How does an antibody grip a loop in which carboxylates sit side by side with greasy leucines? That was the problem posed by this site on a Providencia tail fiber assembly protein, where such a loop lay beside a helix with acidic residues of its own. Charged groups need partners when they give up water, while leucines prefer nonpolar cover.

The target sequence was: MTEKNYYYSASTNAFYPVSLEQDYIDASTFPSDAMLVENAVFEEFTRVNSGKVRATNEKGLPVWIEAPEPTQTELIAEAEYQKQALLTEATAAIAPLQDAVDLGIATDAEREQLRVWKEYRVQVNRVDVGLGLDINWPVKPK

The starting antibody Fv was: VH: EVQLVESGGGLVQPGGSLRLSCAASGFSISTNSLHWVRKAPGKGLEWVARINPQQGYTRYADSVKGRFTISADTSKNTAYLQMNSLRAEDTAVYYCSRINQDLGYTFDYWGQGTLVTVSS VL: DIQMTQSPSSLSASVGDRVTITCRASQDIDNYLAWYQEKPGKAPKLLIYSADKLQSGVPSRFSGSRSGTDFTLTISSLQPEDFATYYCQQKDARPTTFGQGTKVEIK

The predicted pose of the binder on its target:
């Protein structure tokens, strides 16, 4: 609890392991304002804290603040990533079903599943990613 | 038919609390974002809060952050607005509305509203 | 947040007049803009969505248009039932905001 294995730098808002100090010095990346902190401080401010980000207070110490609002570009990119993942998954589900139909060996169940997955893929493709967090995604076929 | 029915408004003193309800029918709130919008006397429409129950996301207007909490109970198809630390400027008719993704993400259905009066 | 500046704040017009209301966004919002009509004691009613698309059941005398960040609601021939307050509203990925409203009074 009293052992100090980390520096914190207010100017970089980052922690630096004491064990790597010489490596940072050799690379000319060791901040001049680095200060030793309790290991508990390092553990608290490097953990995942949902909805929060680490910042530096007026005393040069780490604190949690509310995460800044995502930008329009960030929201669109996340939605686009989700959309592409769903399209890829649907395409993979469709391929063997389509093969069975093309070969004339599809069961009635396979034909119905093909229709349902194709409809889902059309719906996903039509999603407007400009709405970010307000998007309600189509429900996957069972 | 799509309906939204707000309830829970009333007269309350500054610093008090109220909980508004928005009971939805004709659609599922589990696949629709719900919003609260208010209209104060002599003023325009002001967006207050939203919830996307499918993804669990909430967002608040700066004027109510930290005082209001939006929530949803999908088993009752109902959204709620918990209003704490009420101020005179919170006096308004509160509307619940849904976003329609097929209409350019607009508020296509609104309830009739519930009046909140914050007065000494 | 995006600011929606609506003008005029009020206007008086006669039945049959062409009425134009404008709304300016502080940032680019593409076509993510709607127009609403509010009458006393009633909930707002959607008129125009996606900047220029007419909602089902809304009279064809209402229309919307966009030029960059400037948006316009036009009533081609004002009717007595069009006495109301009109609001623009943006909704993109960012928090929604409304214009301050335009009250249309019939002379």
């Amino acid at each position: 609890m009293t052992e100090k294995n980390y520096y914190y730098s207010a100017s970089t808002n980052a922690f630096y392991p004491v064990s790597l100090e010489q490596d940072y010095i050799d690379a000319s990346t060791f901040p001049s304002d680095a200060m030793l902190v309790e290991n508990a401080v390092f553990e608290e401010f490097t953990r995942v804290n949902s909805g929060k980000v680490r910042a530096t207070n007026e005393k040069g110490l780490p604190v949690w603040i509310e995460a800044p609002e995502p930008t329009q570009t960030e929201l669109i990119a996340e939605a686009e990533y989700q959309k592409q993942a769903l399209l890829t998954e649907a395409t993979a589900a469709i391929a063997p079903l389509q093969d069975a139909v093309d070969l004339g060996i599809a069961t009635d169940a396979e034909r119905e599943q093909l229709r349902v997955w194709k409809e889902y893929r059309v719906q996903v493709n039509r999603v407007d990613v400009g709405l970010g967090l307000d998007i309600n995604w189509p429900v996957k076929p069972k | 038919e799509v309906q939204l029915v707000e309830s829970g408004g009333g007269l309350v003193q500054p610093g008090g609390s109220l909980r508004l309800s928005c009971a939805a029918s004709g659609f599922s709130i589990s696949t629709n974002s719900l919003h609260w919008v208010r209209k104060a006397p002599g003023k325009g429409l002001e967006w207050v809060a939203r919830i996307n129950p499918q993804q669990g996301y909430t967002r608040y207007a700066d004027s109510v952050k930290g005082r209001f909490t939006i929530s949803a109970d999908t088993s009752k198809n109902t959204a709620y607005l918990q209003m704490n630390s009420l101020r005179a400027e919170d006096t308004a008719v509160y509307y619940c509305s849904r976003i329609n993704q097929d209409l350019g993400y607009t508020f296509d259905y609104w309830g009739q509203g519930t009046l909140v009066t914050v007065s000494s | 947040d995006i600011q929606m500046t609506q003008s005029p704040s009020s206007l008086s017009a006669s039945v049959g007049d062409r009425v134009t209301i404008t709304c300016r966004a502080s940032q680019d919002i593409d076509n993510y803009l709607a127009w609403y009509q509010e009458k006393p004691g009633k909930a707002p009613k959607l008129l125009i969505y996606s900047a220029d698309k007419l909602q089902s059941g809304v009279p064809s005398r209402f229309s919307g248009s966009r030029s960059g960040t400037d948006f316009t609601l036009t009533i081609s021939s004002l009717q007595p039932e069009d006495f109301a307050t009109y609001y623009c509203q943006q909704k993109d990925a960012r928090p929604t905001t409304f214009g301050q409203g335009t009250k249309v009074e019939i002379k």

Every structure and change in binding described here came from computation, and none was measured at the bench. H: and L: mark the binder's heavy and light chains, each numbered sequentially, and target residues have no prefix.

## Variant 1: two tyrosines

We began with H:Tyr57 to Arg and H:Tyr105 to Asn. The first ring, in CDR-H2, had rested on Leu133, and the second, in CDR-H3, on Asp128 and Leu131. The pair helped predicted binding, and this variant became the parent sequence. H:Arg57 kept the Leu133 contact and added a salt bridge to Glu78, while H:Asn105 stayed against Leu131. The new charge pair was a plausible cause, though neither substitution was tried alone.

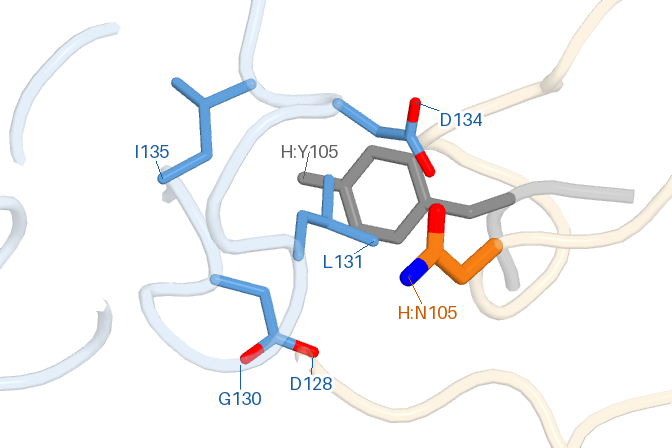
H:Tyr105 to Asn near Asp128, Leu131 and Asp134, with the old side chain gray, the new one orange and target residues blue. Each close-up shows one of several predicted models, with close polar atoms joined by dashes; the discussion ignores those that don't recur across predictions.

## Variant 2: three hydrogen-bonding side chains

Next came H:Ser33 to Leu, H:Gln55 to His and L:Tyr32 to Asp. The originals had hydrogen-bonded to Asp134, the Ile135 backbone and Asp128, respectively. This binder was predicted to underperform the parent sequence badly. It could not be placed reliably, but removing hydroxyl partners from two aspartates, and facing one with another acid, may have been costly.

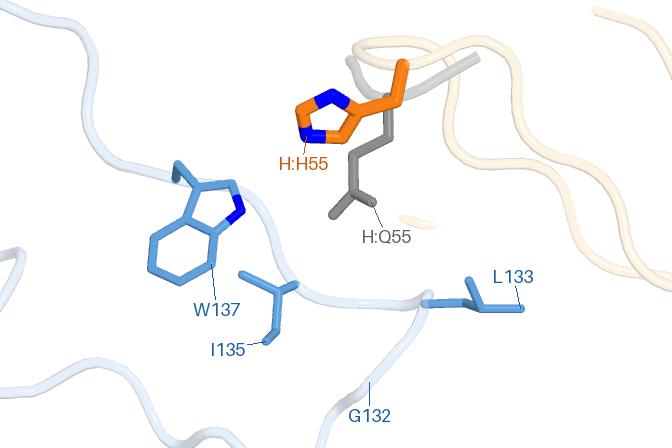
H:Gln55 to His, overlaid on the parent's pose near Leu133, Ile135 and Trp137.

## Variant 3: three amides

This variant combined H:Ile99 to Asn, L:Tyr32 to Gln and L:Asp92 to Asn. The isoleucine had touched Asp134, the tyrosine Asp128 and Gly130, and the aspartate had hydrogen-bonded to Gln72. Carrying all three, the binder was severely impaired in modelled binding. No dependable pose emerged, so the loss of the tyrosine was only one suspect.

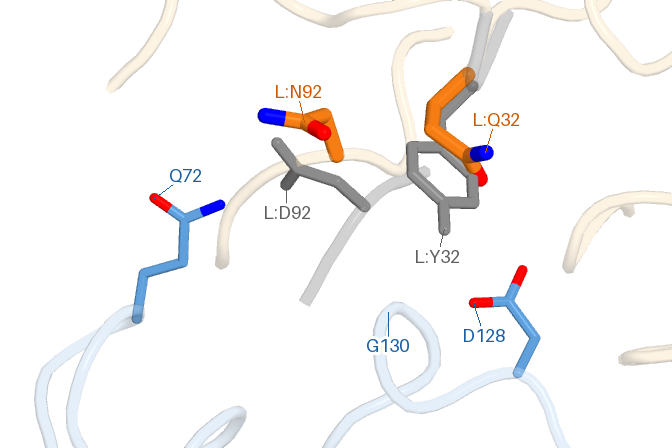
L:Tyr32 to Gln and L:Asp92 to Asn, overlaid on the parent's pose near Gln72, Asp128 and Gly130.

## Variant 4: aspartate in CDR-H1

H:Ser33 to Asp replaced a small side chain that had nestled against Asp134 and hydrogen-bonded to it. The computed change in binding was a large decrease. The geometry was left uncertain, but repulsion between neighboring carboxylates was the natural inference.

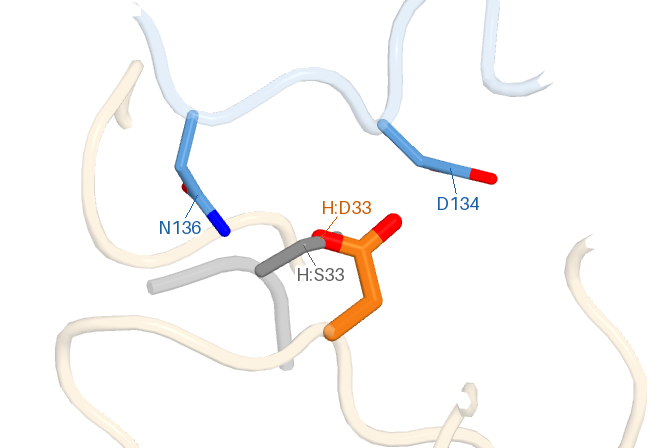
H:Ser33 to Asp beside Asp134 and Asn136.

## Variant 5: CDR-H2 and CDR-H3

Here H:Gln55 to Val came with H:Asp102 to Glu and H:Asp108 to Ser. The glutamine had bonded to the Ile135 backbone, while neither aspartate had a lasting target contact. The thing to know is that the set was predicted to weaken the interaction greatly, leaving no trustworthy pose. Valine's side chain could not have made that bond, although the other substitutions might also have disturbed CDR-H3.

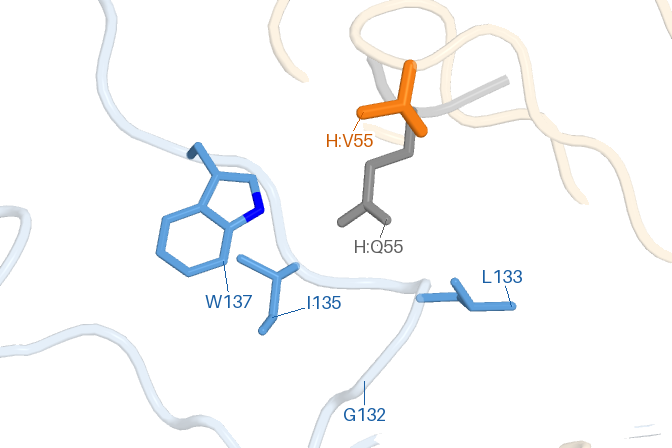
H:Gln55 to Val near Leu133, Ile135 and Trp137.

## Variant 6: a serine and two arginines

The substitutions were H:Ser33 to Asn, H:Arg50 to Leu and H:Arg59 to Pro. The serine had bonded to Asp134, and the arginines, both touching Leu133, had formed salt bridges with Asp134 and Glu69, respectively. Together they hurt predicted binding severely. Without a credible pose the cause stayed open, but two positive partners for target acids were gone, and proline may have strained the backbone.

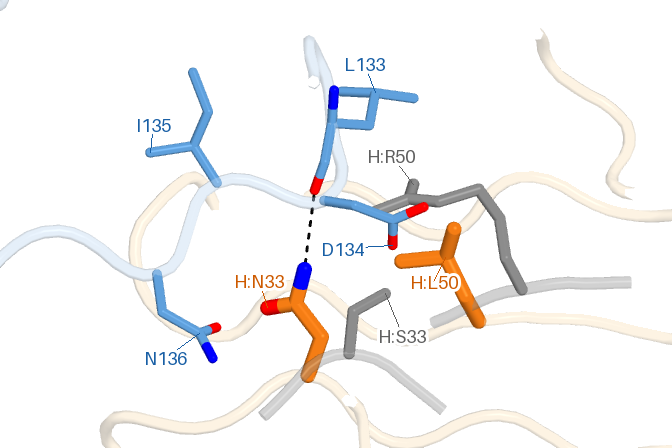
H:Ser33 to Asn and H:Arg50 to Leu around Leu133, Asp134 and Asn136.

## Variant 7: a glycine and two rings

H:Gln55 to Gly accompanied L:Asp92 to Tyr and L:Ala93 to Tyr. The glutamine had held the Ile135 backbone, both CDR-L3 residues had met Gln72, and the alanine had shared a backbone hydrogen bond with Gly130. This binder fell far short of the parent sequence in predicted binding, and its placement was unresolved. Crowding by two rings or loss of the glutamine's bond could have been responsible.

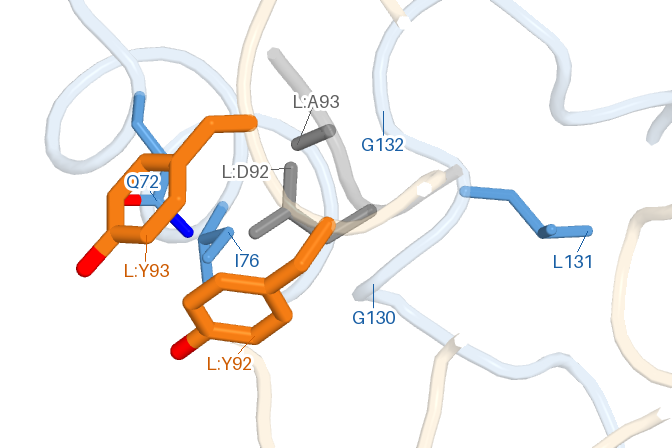
L:Ala93 to Tyr and L:Asp92 to Tyr, overlaid on the parent's pose near Gln72, Ile76 and Gly130.

## Variant 8: leucine in CDR-L3

L:Arg94 to Leu removed a side chain that had lain against Gln72 and hydrogen-bonded to it. With leucine there, the binder was impaired in computed binding. L:Leu94 touched Leu133 instead, and the backbone bond between L:Ala93 and Gly130 disappeared. The nonpolar contact apparently did not repay the lost polar ones.

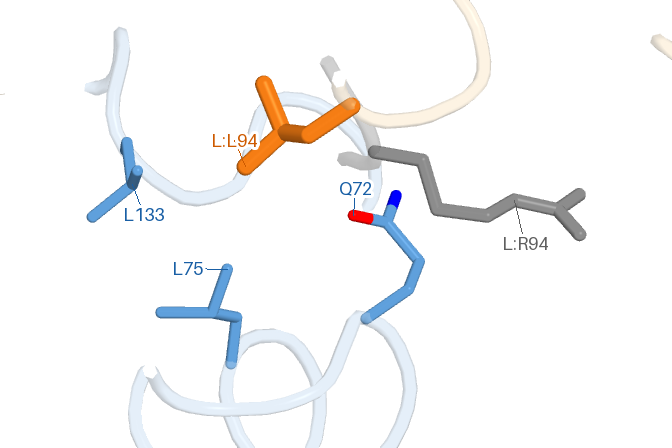
L:Arg94 to Leu among Gln72, Leu75 and Leu133.

## Variant 9: the CDR-L3 proline

L:Pro95 to Ser changed a residue with no persistent target contact. The result was an increase in predicted binding, and this variant became the parent sequence. The serine made no lasting contact either, but L:Lys91 gained a hydrogen bond to the Leu131 backbone and contact with Asp134, while L:Asp92 and L:Arg94 lost their hydrogen bonds to Gln72. The benefit was probably indirect, with a less constrained loop settling differently.

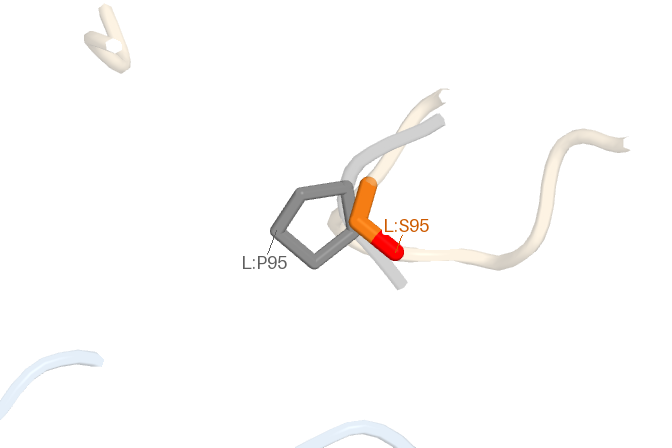
L:Pro95 to Ser, with no target residue near enough to be drawn.

## Variant 10: tyrosine in CDR-L3

Then came L:Arg94 to Tyr. In the new parent sequence, the arginine had formed a salt bridge with Glu69, bonded to the Pro70 backbone and touched Thr71 and Leu75. The substitution weakened the modelled interaction. Tyrosine kept only the Leu75 contact, and the salt bridge from framework residue H:Lys65 to Glu69 also went. As with leucine, a neutral side chain seemed a poor replacement for arginine's polar reach.

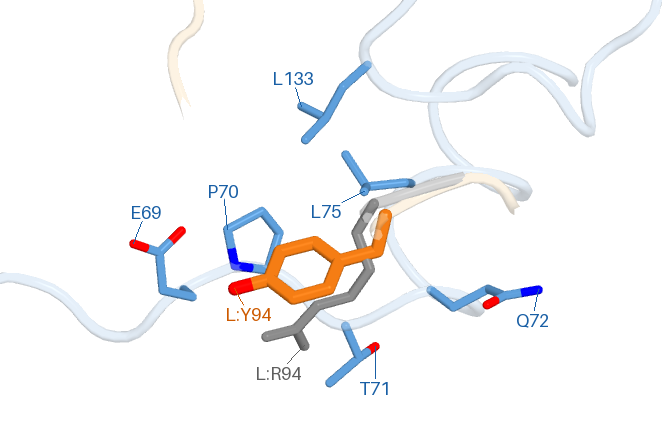
L:Arg94 to Tyr near Glu69, Pro70, Thr71 and Leu75.

## Variant 11: glutamate in CDR-H1

H:Ser33 to Glu revisited the hydroxyl that had bonded to Asp134. It hurt predicted binding greatly. The new carboxylate sat close to Asp134, and hydrogen bonds from H:His35 to Asp134 and from H:Asn52 to the Leu133 backbone were lost. Both acids had now fared badly here on their own, which pointed to charge repulsion.

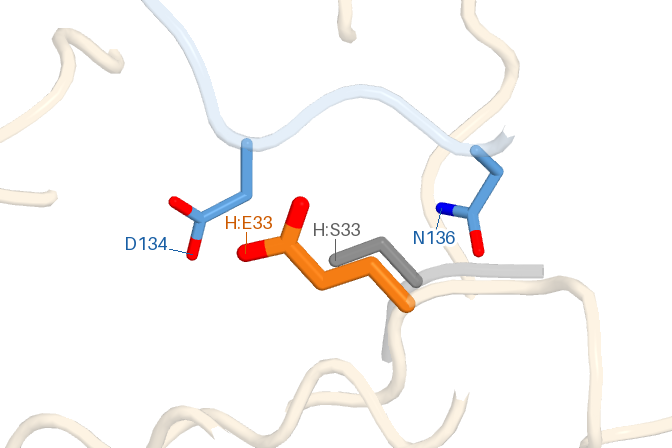
H:Ser33 to Glu beside Asp134 and Asn136.

## Variant 12: both CDR3 loops

H:Asn105 to Leu was paired with L:Arg94 to Tyr. The asparagine had bonded to Asp128 and touched Leu131, and the arginine had reached Glu69, Pro70, Thr71 and Leu75. This binder was predicted to trail the parent sequence by a wide margin. H:Leu105 kept only Leu131, while L:Tyr94 bonded to Glu69 and touched Leu75. Since the tyrosine alone had cost less, losing the bond to Asp128 probably added to the damage.

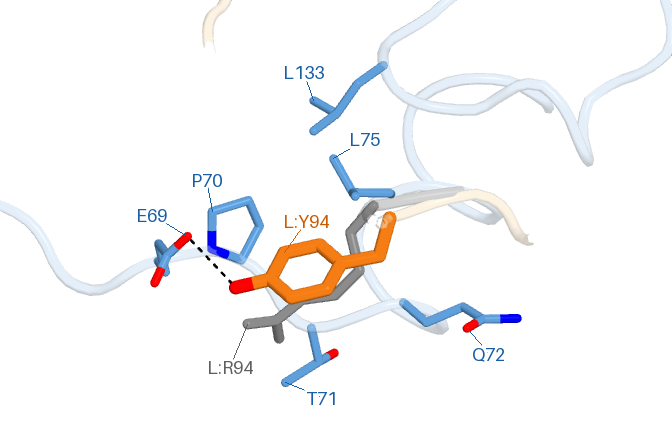
L:Arg94 to Tyr with Glu69, Gln72, Leu75 and Leu133.

## Variant 13: one more methylene

L:Asp92 to Glu lengthened an acid that had rested against Gln72. Carrying it, the binder was essentially unchanged in predicted binding, and the parent sequence stayed as it was. Glutamate offered the same charge and the same contact, which likely explained the tolerance.

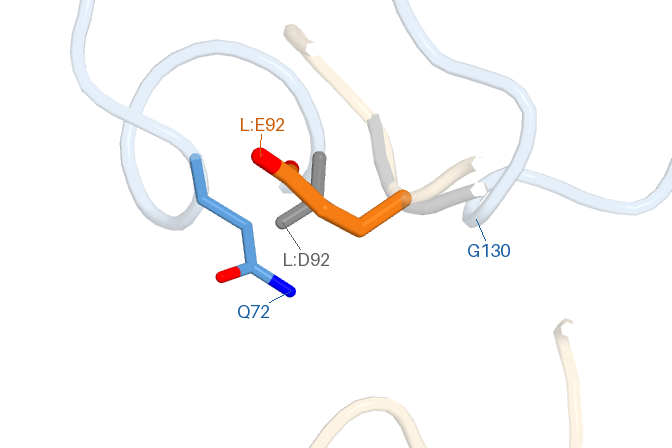
L:Asp92 to Glu near Gln72 and Gly130.

## Variant 14: nonpolar residues in CDR-H2

H:Gln54 to Met came with H:Arg57 to Leu. The glutamine had lain against Asn136 and Trp137, bonding to the latter's backbone, and the arginine had paired with Glu78 and touched Leu133. Computed binding showed a steep decrease, with no reliable pose. Neither new side chain could have supplied those polar interactions, though their shares of the loss could not be separated.

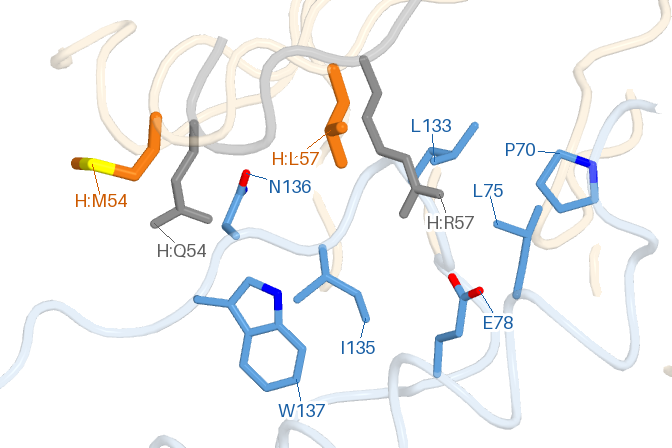
H:Gln54 to Met and H:Arg57 to Leu near Glu78, Leu133, Asn136 and Trp137.

## Variant 15: CDR-H2 and CDR-L3

This variant joined H:Thr58 to Ile, L:Lys91 to Pro and L:Asp92 to Glu. The threonine had no regular target contact, the lysine had paired with Asp134 and bonded to the Leu131 backbone, and the aspartate had touched Gln72. The combination strengthened the predicted interaction and was kept. L:Pro91 lay against Leu131 and Leu133, L:Glu92 touched Leu131, and H:Ile58 made no consistent contact. Elsewhere, H:Asn52 gained a hydrogen bond to Asp134 as H:His35 lost one, and H:Ser33 gained one to Asn136. Better cover for the leucines may have outweighed the lost salt bridge, but only the glutamate had been tried alone, to no clear effect.

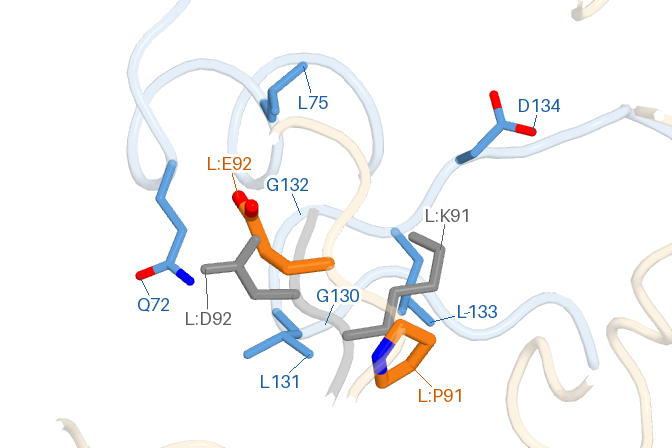
L:Lys91 to Pro and L:Asp92 to Glu near Gln72, Leu131, Leu133 and Asp134.

## What the target asked for

Variant 15 was the best design, far ahead of the start in predicted binding, with a moderately confident interface. It carried H:Tyr57 to Arg, H:Thr58 to Ile, H:Tyr105 to Asn, L:Lys91 to Pro, L:Asp92 to Glu and L:Pro95 to Ser.

Its sequence was: VH: EVQLVESGGGLVQPGGSLRLSCAASGFSISTNSLHWVRKAPGKGLEWVARINPQQGRIRYADSVKGRFTISADTSKNTAYLQMNSLRAEDTAVYYCSRINQDLGNTFDYWGQGTLVTVSS VL: DIQMTQSPSSLSASVGDRVTITCRASQDIDNYLAWYQEKPGKAPKLLIYSADKLQSGVPSRFSGSRSGTDFTLTISSLQPEDFATYYCQQPEARSTTFGQGTKVEIK

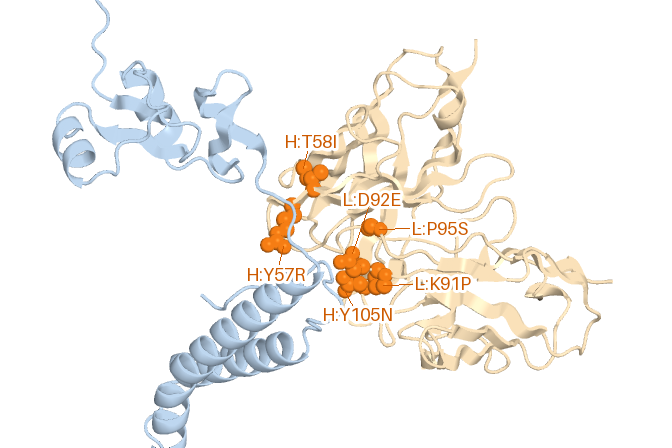
The whole final complex, with the target pale blue, the binder pale orange and side chains that differ from the start as orange spheres.

The predictions favored surrounding Asp134 with hydrogen-bond donors and positive charge, supplied by the small H:Ser33, H:Asn52 and H:Arg50. They favored arginines facing the other acids, H:Arg57 at Glu78 and H:Arg59 at Glu69, with L:Tyr32 bonding to Asp128. The amide-bearing H:Gln54, H:Gln101 and H:Asn105 held the target loop's backbone, while the rings of L:Tyr32 and L:Pro91 covered Leu131 and Leu133. Many of these preferences rested on modelled contacts and grouped substitutions.

The single substitutions gave the firmest advice. The predictions favored serine over proline at L:95, accepted either acid at L:92, and preferred arginine to leucine or tyrosine at L:94. Above all, they argued against an acid at H:33, next to Asp134.